User: The target is a DUF523 domain-containing protein from Eubacteriales.
Target sequence: MFPDVRGRKILIVAHCIFNQNAVMNSVASYPGTMEKVANLIMDAKIGILQMPCLEMNTLGLDRGKIEGYKDGITVENTRIRGALEENIPDKIMNDFVNYIILQIKEYMRYGFTIVGIVGINRSPTCGVNTTSANGVEVEGEGIFIQKIKRELKNLNIEIPFVGVKGSEPEKSVADLKALLGMK
Starting binder: MSKKERLMRLLRRLMRELRRLIKESDGGDLISLMAIYRVAKRAESALKRVQKLGGSSEELREYARVIRAVVQ

Predicted starting complex, target first:
């Protein structure tokens, strides 16, 4: 079915990989996209499903801080994680997870490949290998990644997860190349 | 105008907006919930700053109750 030139491969990516304007105050490392990571994905000729930014859509661009923040990134990430556990952000998160899962299931129903899900390490929301807790970066997953993984597990769907980091572009590219089977 | 007075003006504006959004909401749609929560968290931030600068009043206690009901 679908007798055309489509590649039948989809990569699911954290919002800020293709839109640095959505990140927390003072955190953006690039004017637009995570350039090296984004360029690699474009070179792979793979379809992109960009996840909505849970933090922006719940807390806003200022993440609920009217005067900005003066604490370190991991301290602010800890506060943000706590806020995302509140009832309204949790309901919004469940709706976003359901949207993403619906997309995954439809592609897989026709034998298309979800190549992976790419998150942002250290993020309280999108962390894959690391997140933020107790004011520091720790091993663990962001709360949005946790919910996506839980739903995939409930559906017996296995998809690889890769964490990238704007401050570590070479490692991020290397890990993503491994996911994509590229040199 | 003092920093406390500027924050108090902001807080009152945020609380008016919050009450309007709650009144206009049918209580469940995603866009309304996003708007309500964003304003409530900004109001919470402003309230905490006013209180730190020595603010205490029945007006502030009422705002605290309304914000808590939203974010809880």
């Amino acid at each position: 079915m679908f007798p055309d030139v489509r590649g039948r491969k989809i990569l699911i990516v954290a919002h800020c990989i293709f839109n640095q304007n959505a990140v927390m105050n003072s955190v953006a490392s690039y004017p637009g996209t995570m350039e090296k990571v984004a360029n690699l994905i474009m070179d792979a000729k793979i379809g992109i499903l960009q996840m909505p930014c849970l933090e922006m859509n719940t807390l806003g661009l200022d993440r609920g801080k009217i005067e900005g923040y003066k604490d370190g990134i991991t301290v602010e990430n800890t506060r943000i994680r706590g806020a995302l556990e509140e009832n309204i952000p949790d309901k919004i998160m469940n709706d976003f997870v359901n949207y993403i899962i619906l997309q995954i299931k439809e592609y897989m129903r026709y034998g298309f490949t979800i190549v992976g899900i790419v998150g942002i390490n250290r993020s309280p929301t999108c962390g894959v290998n690391t997140t933020s807790a107790n004011g520091v970066e720790v091993e663990g997953e962001g709360i949005f990644i946790q919910k996506i993984k839980r739903e995939l597990k409930n559906l017996n769907i296995e998809i690889p997860f890769v964490g990238v980091k704007g401050s570590e572009p070479e490692k991020s590219v290397a890990d993503l190349k491994a996911l994509l089977g590229m040199k | 105008m003092s920093k406390k007075e500027r924050l108090m003006r902001l807080l009152r504006r945020l609380m008016r907006e919050l009450r309007r959004l709650i009144k206009e909401s049918d209580g469940g749609d995603l866009i309304s919930l996003m708007a309500i929560y964003r304003v409530a968290k900004r109001a919470e931030s402003a309230l905490k700053r006013v209180q730190k600068l020595g603010g205490s009043s029945e007006e502030l206690r009422e705002y605290a109750r309304v914000i808590r009901a939203v974010v809880q």
All structures and mutation effects here are inferred from computed predictions, not measured.

Do L30T and V71T leave binding intact?

Expert: Yes, and they are predicted to improve it. Binder L30, on helix 2, lies against target I92 and D95. Threonine keeps the I92 contact and hydrogen-bonds to D95, plausibly suiting a spot that is part greasy, part charged. Binder position 71, on helix 3, only grazes the target either way. Binder L33 also reaches target I92, and binder Q72 gains a backbone hydrogen bond with target N87. Neither mutation is isolated, and both enter the working design.

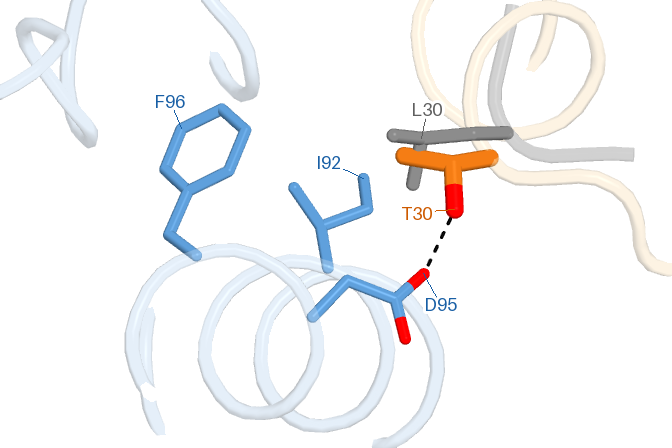
L30T beside target I92, D95 and F96, with the old side chain gray, the new one orange and target residues blue. The close-ups each come from a single predicted structure, whose polar contacts are dashed; the discussion ignores those that don't recur across predictions.

User: Briefly: L7K with L33Q, and binding?

Expert: They impair it severely in the prediction. Binder L33 rests against target I88, K91 and I92, whereas glutamine offers only a hydrogen bond to K91. K7, on helix 1, gains a salt bridge with target E67, but the lost hydrophobic contact probably outweighs it. The working design stays.

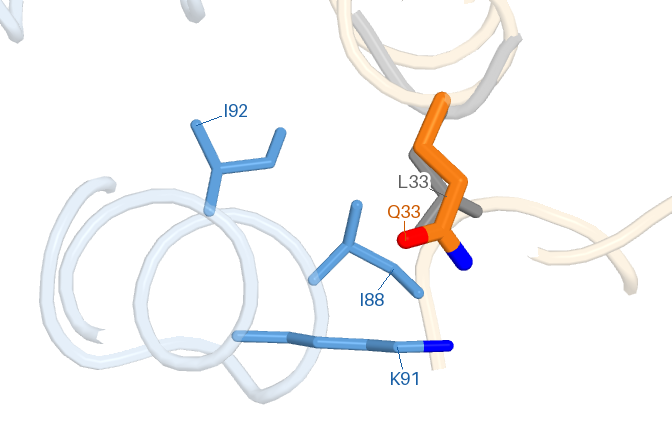
L33Q with target I88, K91 and I92.

User: Do T30Y and R38Y hurt binding?

Expert: Yes, the predicted damage is large. Binder R38 hydrogen-bonds to the backbone of target M56 and N57 and lies along N57, L59 and G60; tyrosine keeps only G60. Y30 reaches target F96 but gives up the D95 hydrogen bond, while binder L33 loses target I92 and binder M34 loses F96. The rings may be too bulky here, and both are dropped.

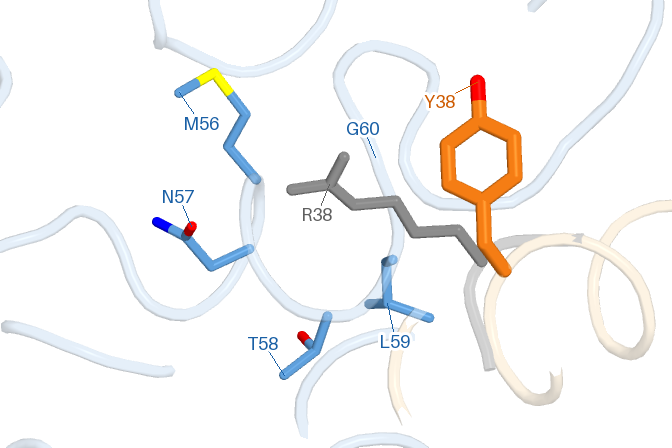
R38Y with target M56 through G60.

User: Weaker or stronger: the binder with L33Y and K41H?

Expert: Much weaker, as modelled. Y33 touches the same target residues as leucine. H41 stays against target L59 but trades lysine's salt bridge with E86 for a hydrogen bond to R79. Binder E44 ends up near the like-charged target E86, and binder Q72 loses its hydrogen bonds to target N87. Losing the positive charge may matter, though tyrosine could share the blame. Neither is kept.

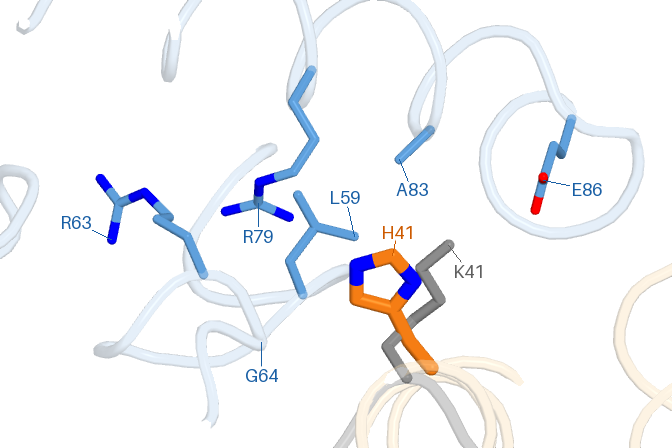
K41H with target L59, R79 and E86.

User: What is the verdict on Y37F with A46E: help, hindrance or neither?

Expert: A major predicted hindrance. Binder Y37 nestles among target T58, L59, I88 and P89, hydrogen-bonding to E86 and the A83 backbone. Phenylalanine lacks the hydroxyl for those bonds, and E46 puts a charge where alanine skims target I66. Either could matter, but the complex cannot be modelled reliably, so the new contacts are unknown. Both are discarded.

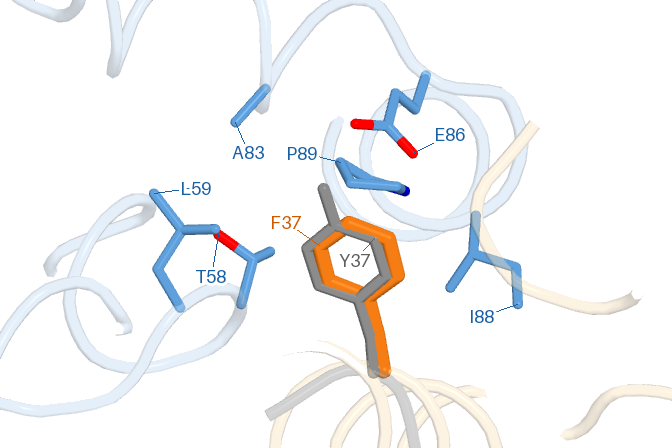
Y37F with target T58, L59, A83, E86, I88 and P89.

User: If we make R38V and S45D, do we lose affinity?

Expert: No, predicted affinity is kept. Valine loses arginine's hydrogen bonds to target M56 and N57 but fits against T58, L59 and G60, with a backbone hydrogen bond to T58. D45 retains serine's hydrogen bond to the target I66 backbone, while its packing shifts from I66 to K65. Arginine seems replaceable, but with no gain the working design stands.

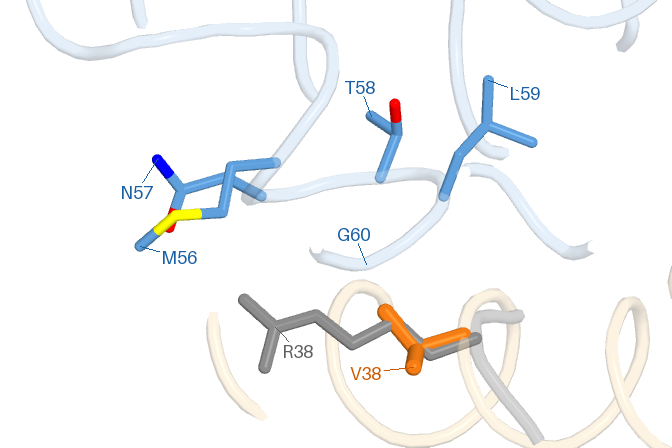
R38V with target M56 through G60.

User: Is binding preserved with S25A and R38Q?

Expert: Yes, it is computed to be essentially untouched. Binder position 25, in a loop, has no lasting target contact either way. Q38 makes arginine's hydrogen bonds to the target M56 and N57 backbone, suggesting that they need no positive charge. Neither mutation is adopted.

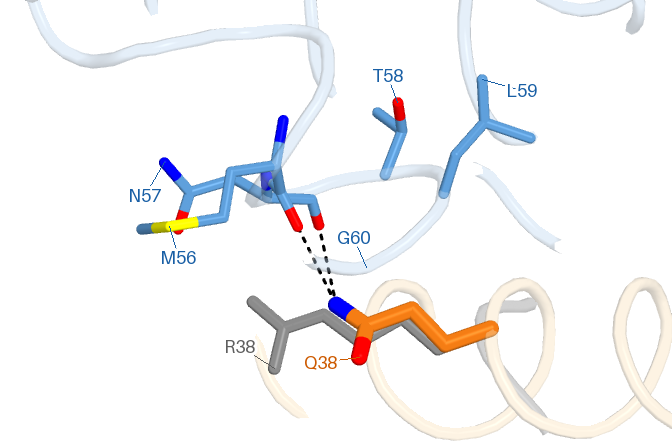
R38Q with target M56 through G60.

User: In short, what do K48E and R49M do to binding?

Expert: They improve it, by prediction. Binder R49 touches target I66 and forms a salt bridge with E67. Methionine lies against both, and binder K3 now pairs with E67. Binder position 48 goes from no stable contact to brushing target K65, whose charge may favor glutamate. The credit cannot be divided, and both join the working design.

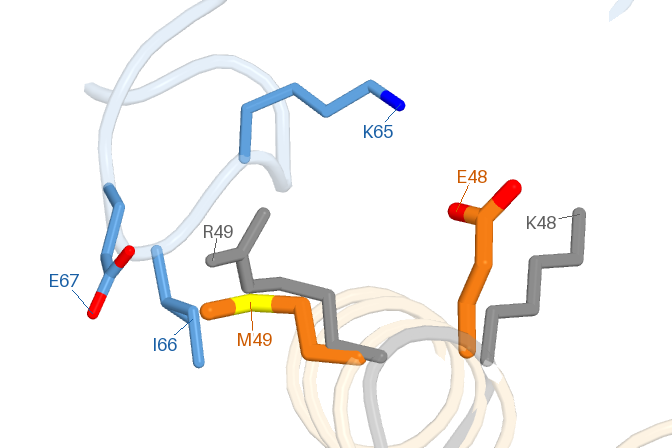
R49M and K48E with target K65, I66 and E67.

User: Do T30H and R38H harm binding?

Expert: Yes, they are predicted to hurt it badly. H30 touches target K91 and D95 but loses threonine's I92 contact and D95 hydrogen bond. Binder R38 now rests only on target G60, and histidine merely grazes T58 through G60. As with the tyrosine pair, binder L33 loses target I92 and binder M34 loses F96, hinting that rings disturb this patch. Both are rejected.

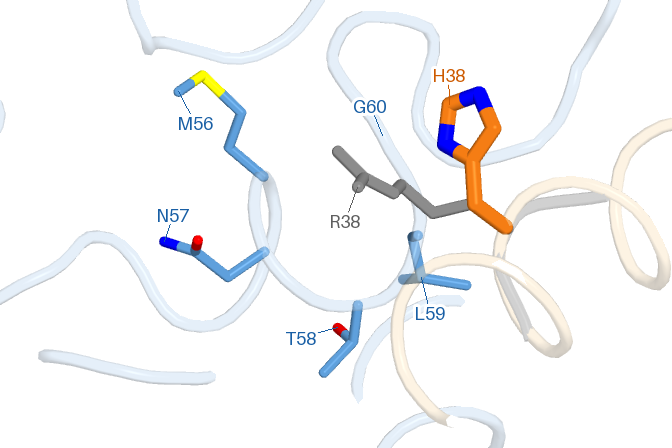
R38H with target M56 through G60.

User: Is the binder weaker or stronger with K3E and Q51R?

Expert: Neither, in the prediction. Binder position 3, on helix 1, swaps its salt bridge with target E67 for a like-charge approach, but binder R6 takes over the pairing, perhaps compensating. Binder position 51 stays off the interface. The working design is unchanged.

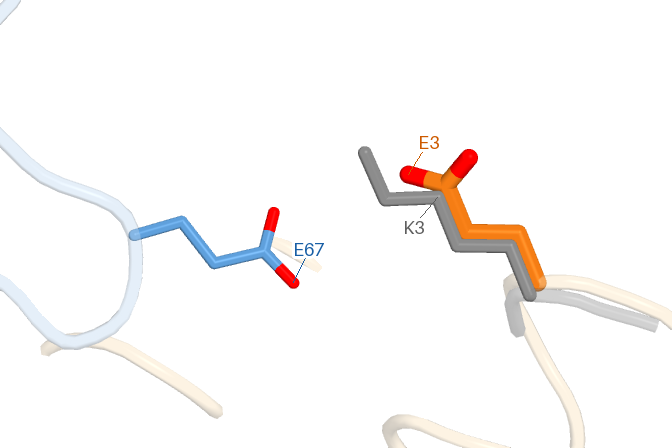
K3E with target E67.

User: Are E48K and T71V a help, a hindrance or neither?

Expert: A predicted hindrance. Both restore starting residues. K48 loses glutamate's light touch on target K65, and V71 skims target E86 just as threonine does. These faint contacts explain little, but at least one of E48 and T71 evidently contributes, so both stay.

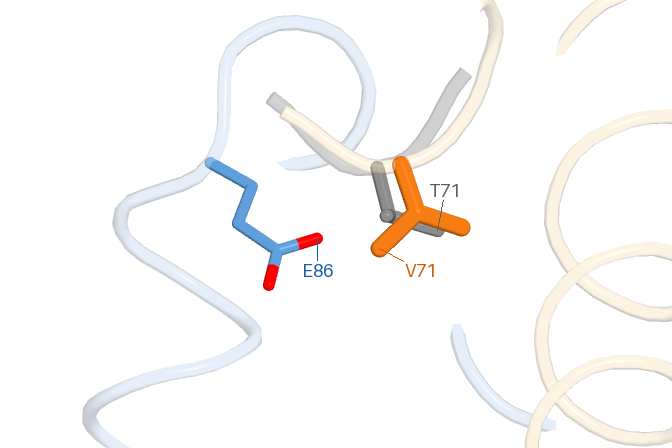
T71V with target E86.

User: Do R9E and E44Q cost affinity?

Expert: No, modelled affinity holds. Binder positions 9, on helix 1, and 44, on helix 2, make no persistent target contact before or after, which probably explains why the charge changes are tolerated. Neither is carried forward.

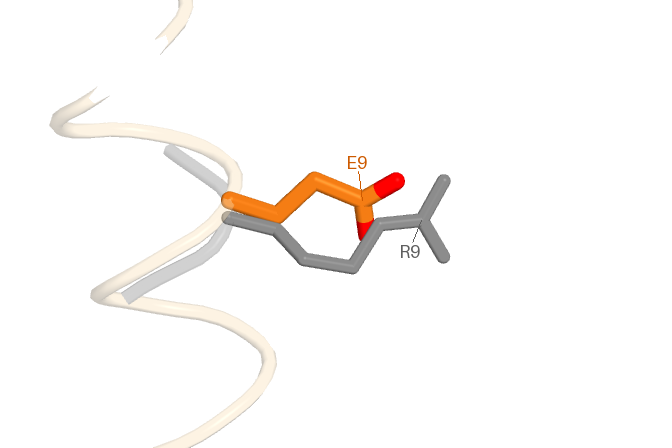
R9E, with no target residue close enough to draw.

User: Do V50I and Q51R leave binding intact?

Expert: Yes, predicted binding is about the same. These binder residues on helix 2 stay clear of the target, so the added bulk and charge have no obvious partner. The working design stands.

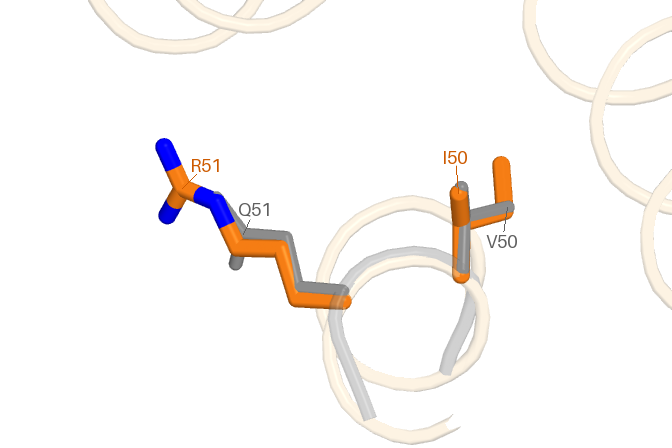
V50I and Q51R, with no target residue close enough to draw.

User: Briefly: M34Q with V70Y, and binding?

Expert: They impair it, as computed. Binder M34 contacts target N57, I92 and F96. Glutamine keeps I92 and hydrogen-bonds to the N57 backbone but loses F96, while binder T30 and L33 lose I92. Y70, on helix 3, meets target I88 more fully than valine does. The hydrophobic patch probably prefers methionine, although Y70 may contribute to the loss. Neither is kept.

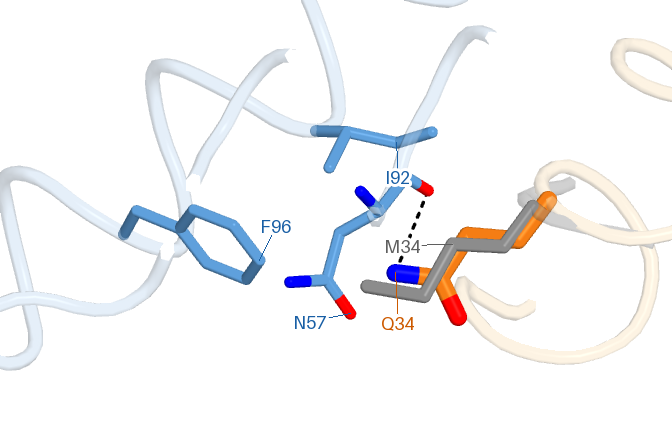
M34Q with target N57, I92 and F96.

User: Do Y37E and A46S hurt binding?

Expert: Yes, sharply, in the prediction. Binder E37 still touches target T58, I88 and P89, but loses L59 and tyrosine's hydrogen bonds, and brings a negative charge near E86. S46 grazes target I66 much as alanine does, so position 37 is the likelier cause. Both are dropped.

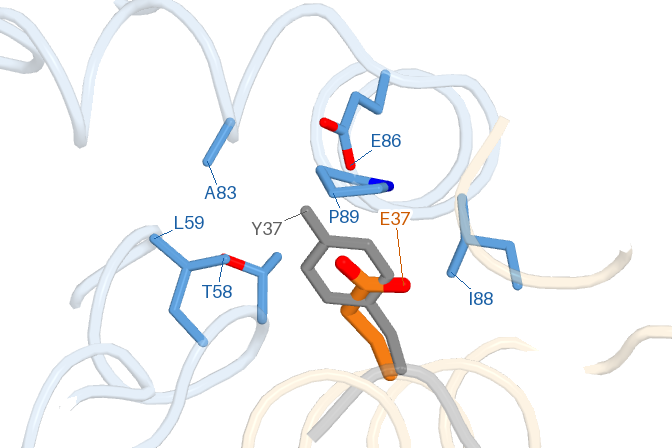
Y37E with target T58, L59, A83, E86, I88 and P89.

User: Weaker or stronger with Y37K and S45F?

Expert: Far weaker, by prediction, with no reliable placement of the binder to read contacts from. Lysine removes the ring and hydroxyl of binder Y37, and phenylalanine cannot make the side-chain hydrogen bond that serine can offer the target I66 backbone. Every design replacing Y37 so far fares badly, though each carries a second mutation. The working design stays.

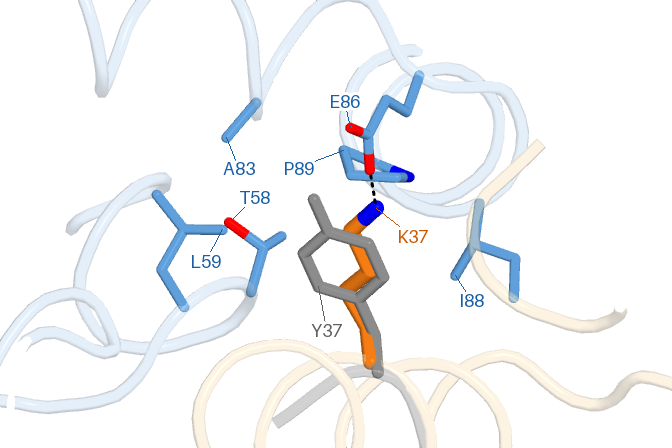
Y37K with target T58, L59, A83, E86, I88 and P89.

User: Your verdict on L10M with V70H?

Expert: A hindrance to predicted binding. Binder M10, on helix 1, makes fuller contact with target I66 than leucine does, and H70 only brushes target I88, like valine. The contacts do not explain the decline, and neither mutation is adopted.

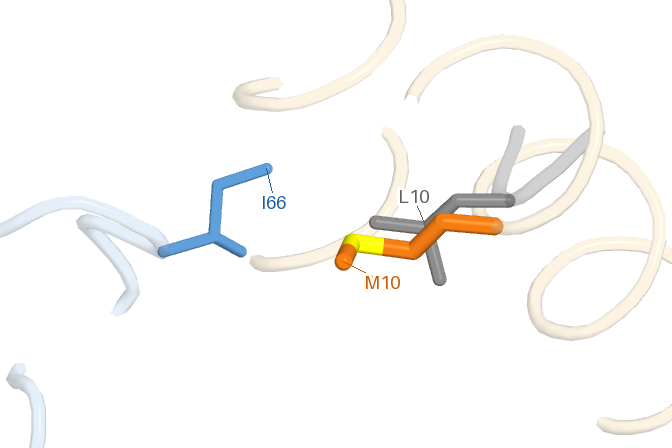
L10M with target I66.

User: If we make L10Y and R38N, do we lose affinity?

Expert: Yes, predicted affinity falls. Binder Y10 settles against target I66, which leucine only skims. N38 loses arginine's firmer contact with target G60 and just grazes T58 through G60. Either could be responsible, and both are discarded.

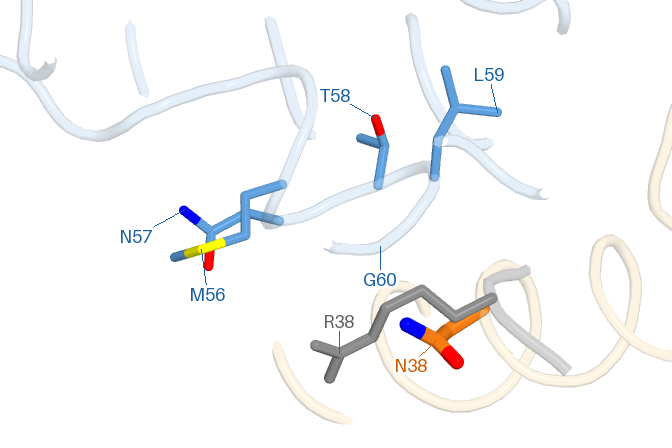
R38N with target M56 through G60.

User: Which design is best overall, and what does this target want?

Expert: The best carries L30T, K48E, R49M and V71T. It is predicted to bind better than the start, with a confidently modelled interface.
Final binder: MSKKERLMRLLRRLMRELRRLIKESDGGDTISLMAIYRVAKRAESALEMVQKLGGSSEELREYARVIRAVTQ

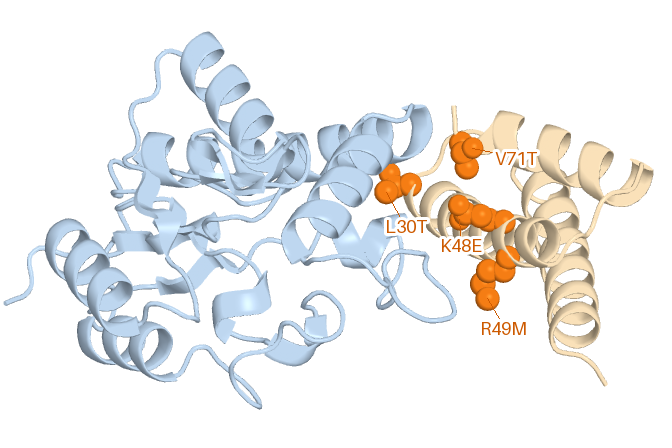
The final complex, target pale blue and binder pale orange, with side chains that differ from the start as orange spheres.

The predictions favor an interface carried by binder helix 2, though paired mutations make individual preferences inferences. At its center, they favor Y37, with its ring among target T58, L59, I88 and P89 and its hydroxyl available to A83 and E86. Hydrophobic L33 and M34 cover target I88, I92 and F96, beside a small polar T30 that hydrogen-bonds to D95.

Further along, binder K41 and R42 supply positive charges for target E86 and D62, although R42 is never varied. Serine or aspartate at binder position 45 bonds to the target I66 backbone, and M49 covers I66 and E67. E48 and T71 are favored together despite little contact. Binder position 38 tolerates arginine, glutamine or valine, and the changes at 3, 9, 25, 44, 50 and 51 make little predicted difference.

The predictions argue against replacing binder Y37 or K41, putting glutamine at 33 or 34, pairing rings at 30 and 38, or enlarging 10 and 70, even where a new contact appears.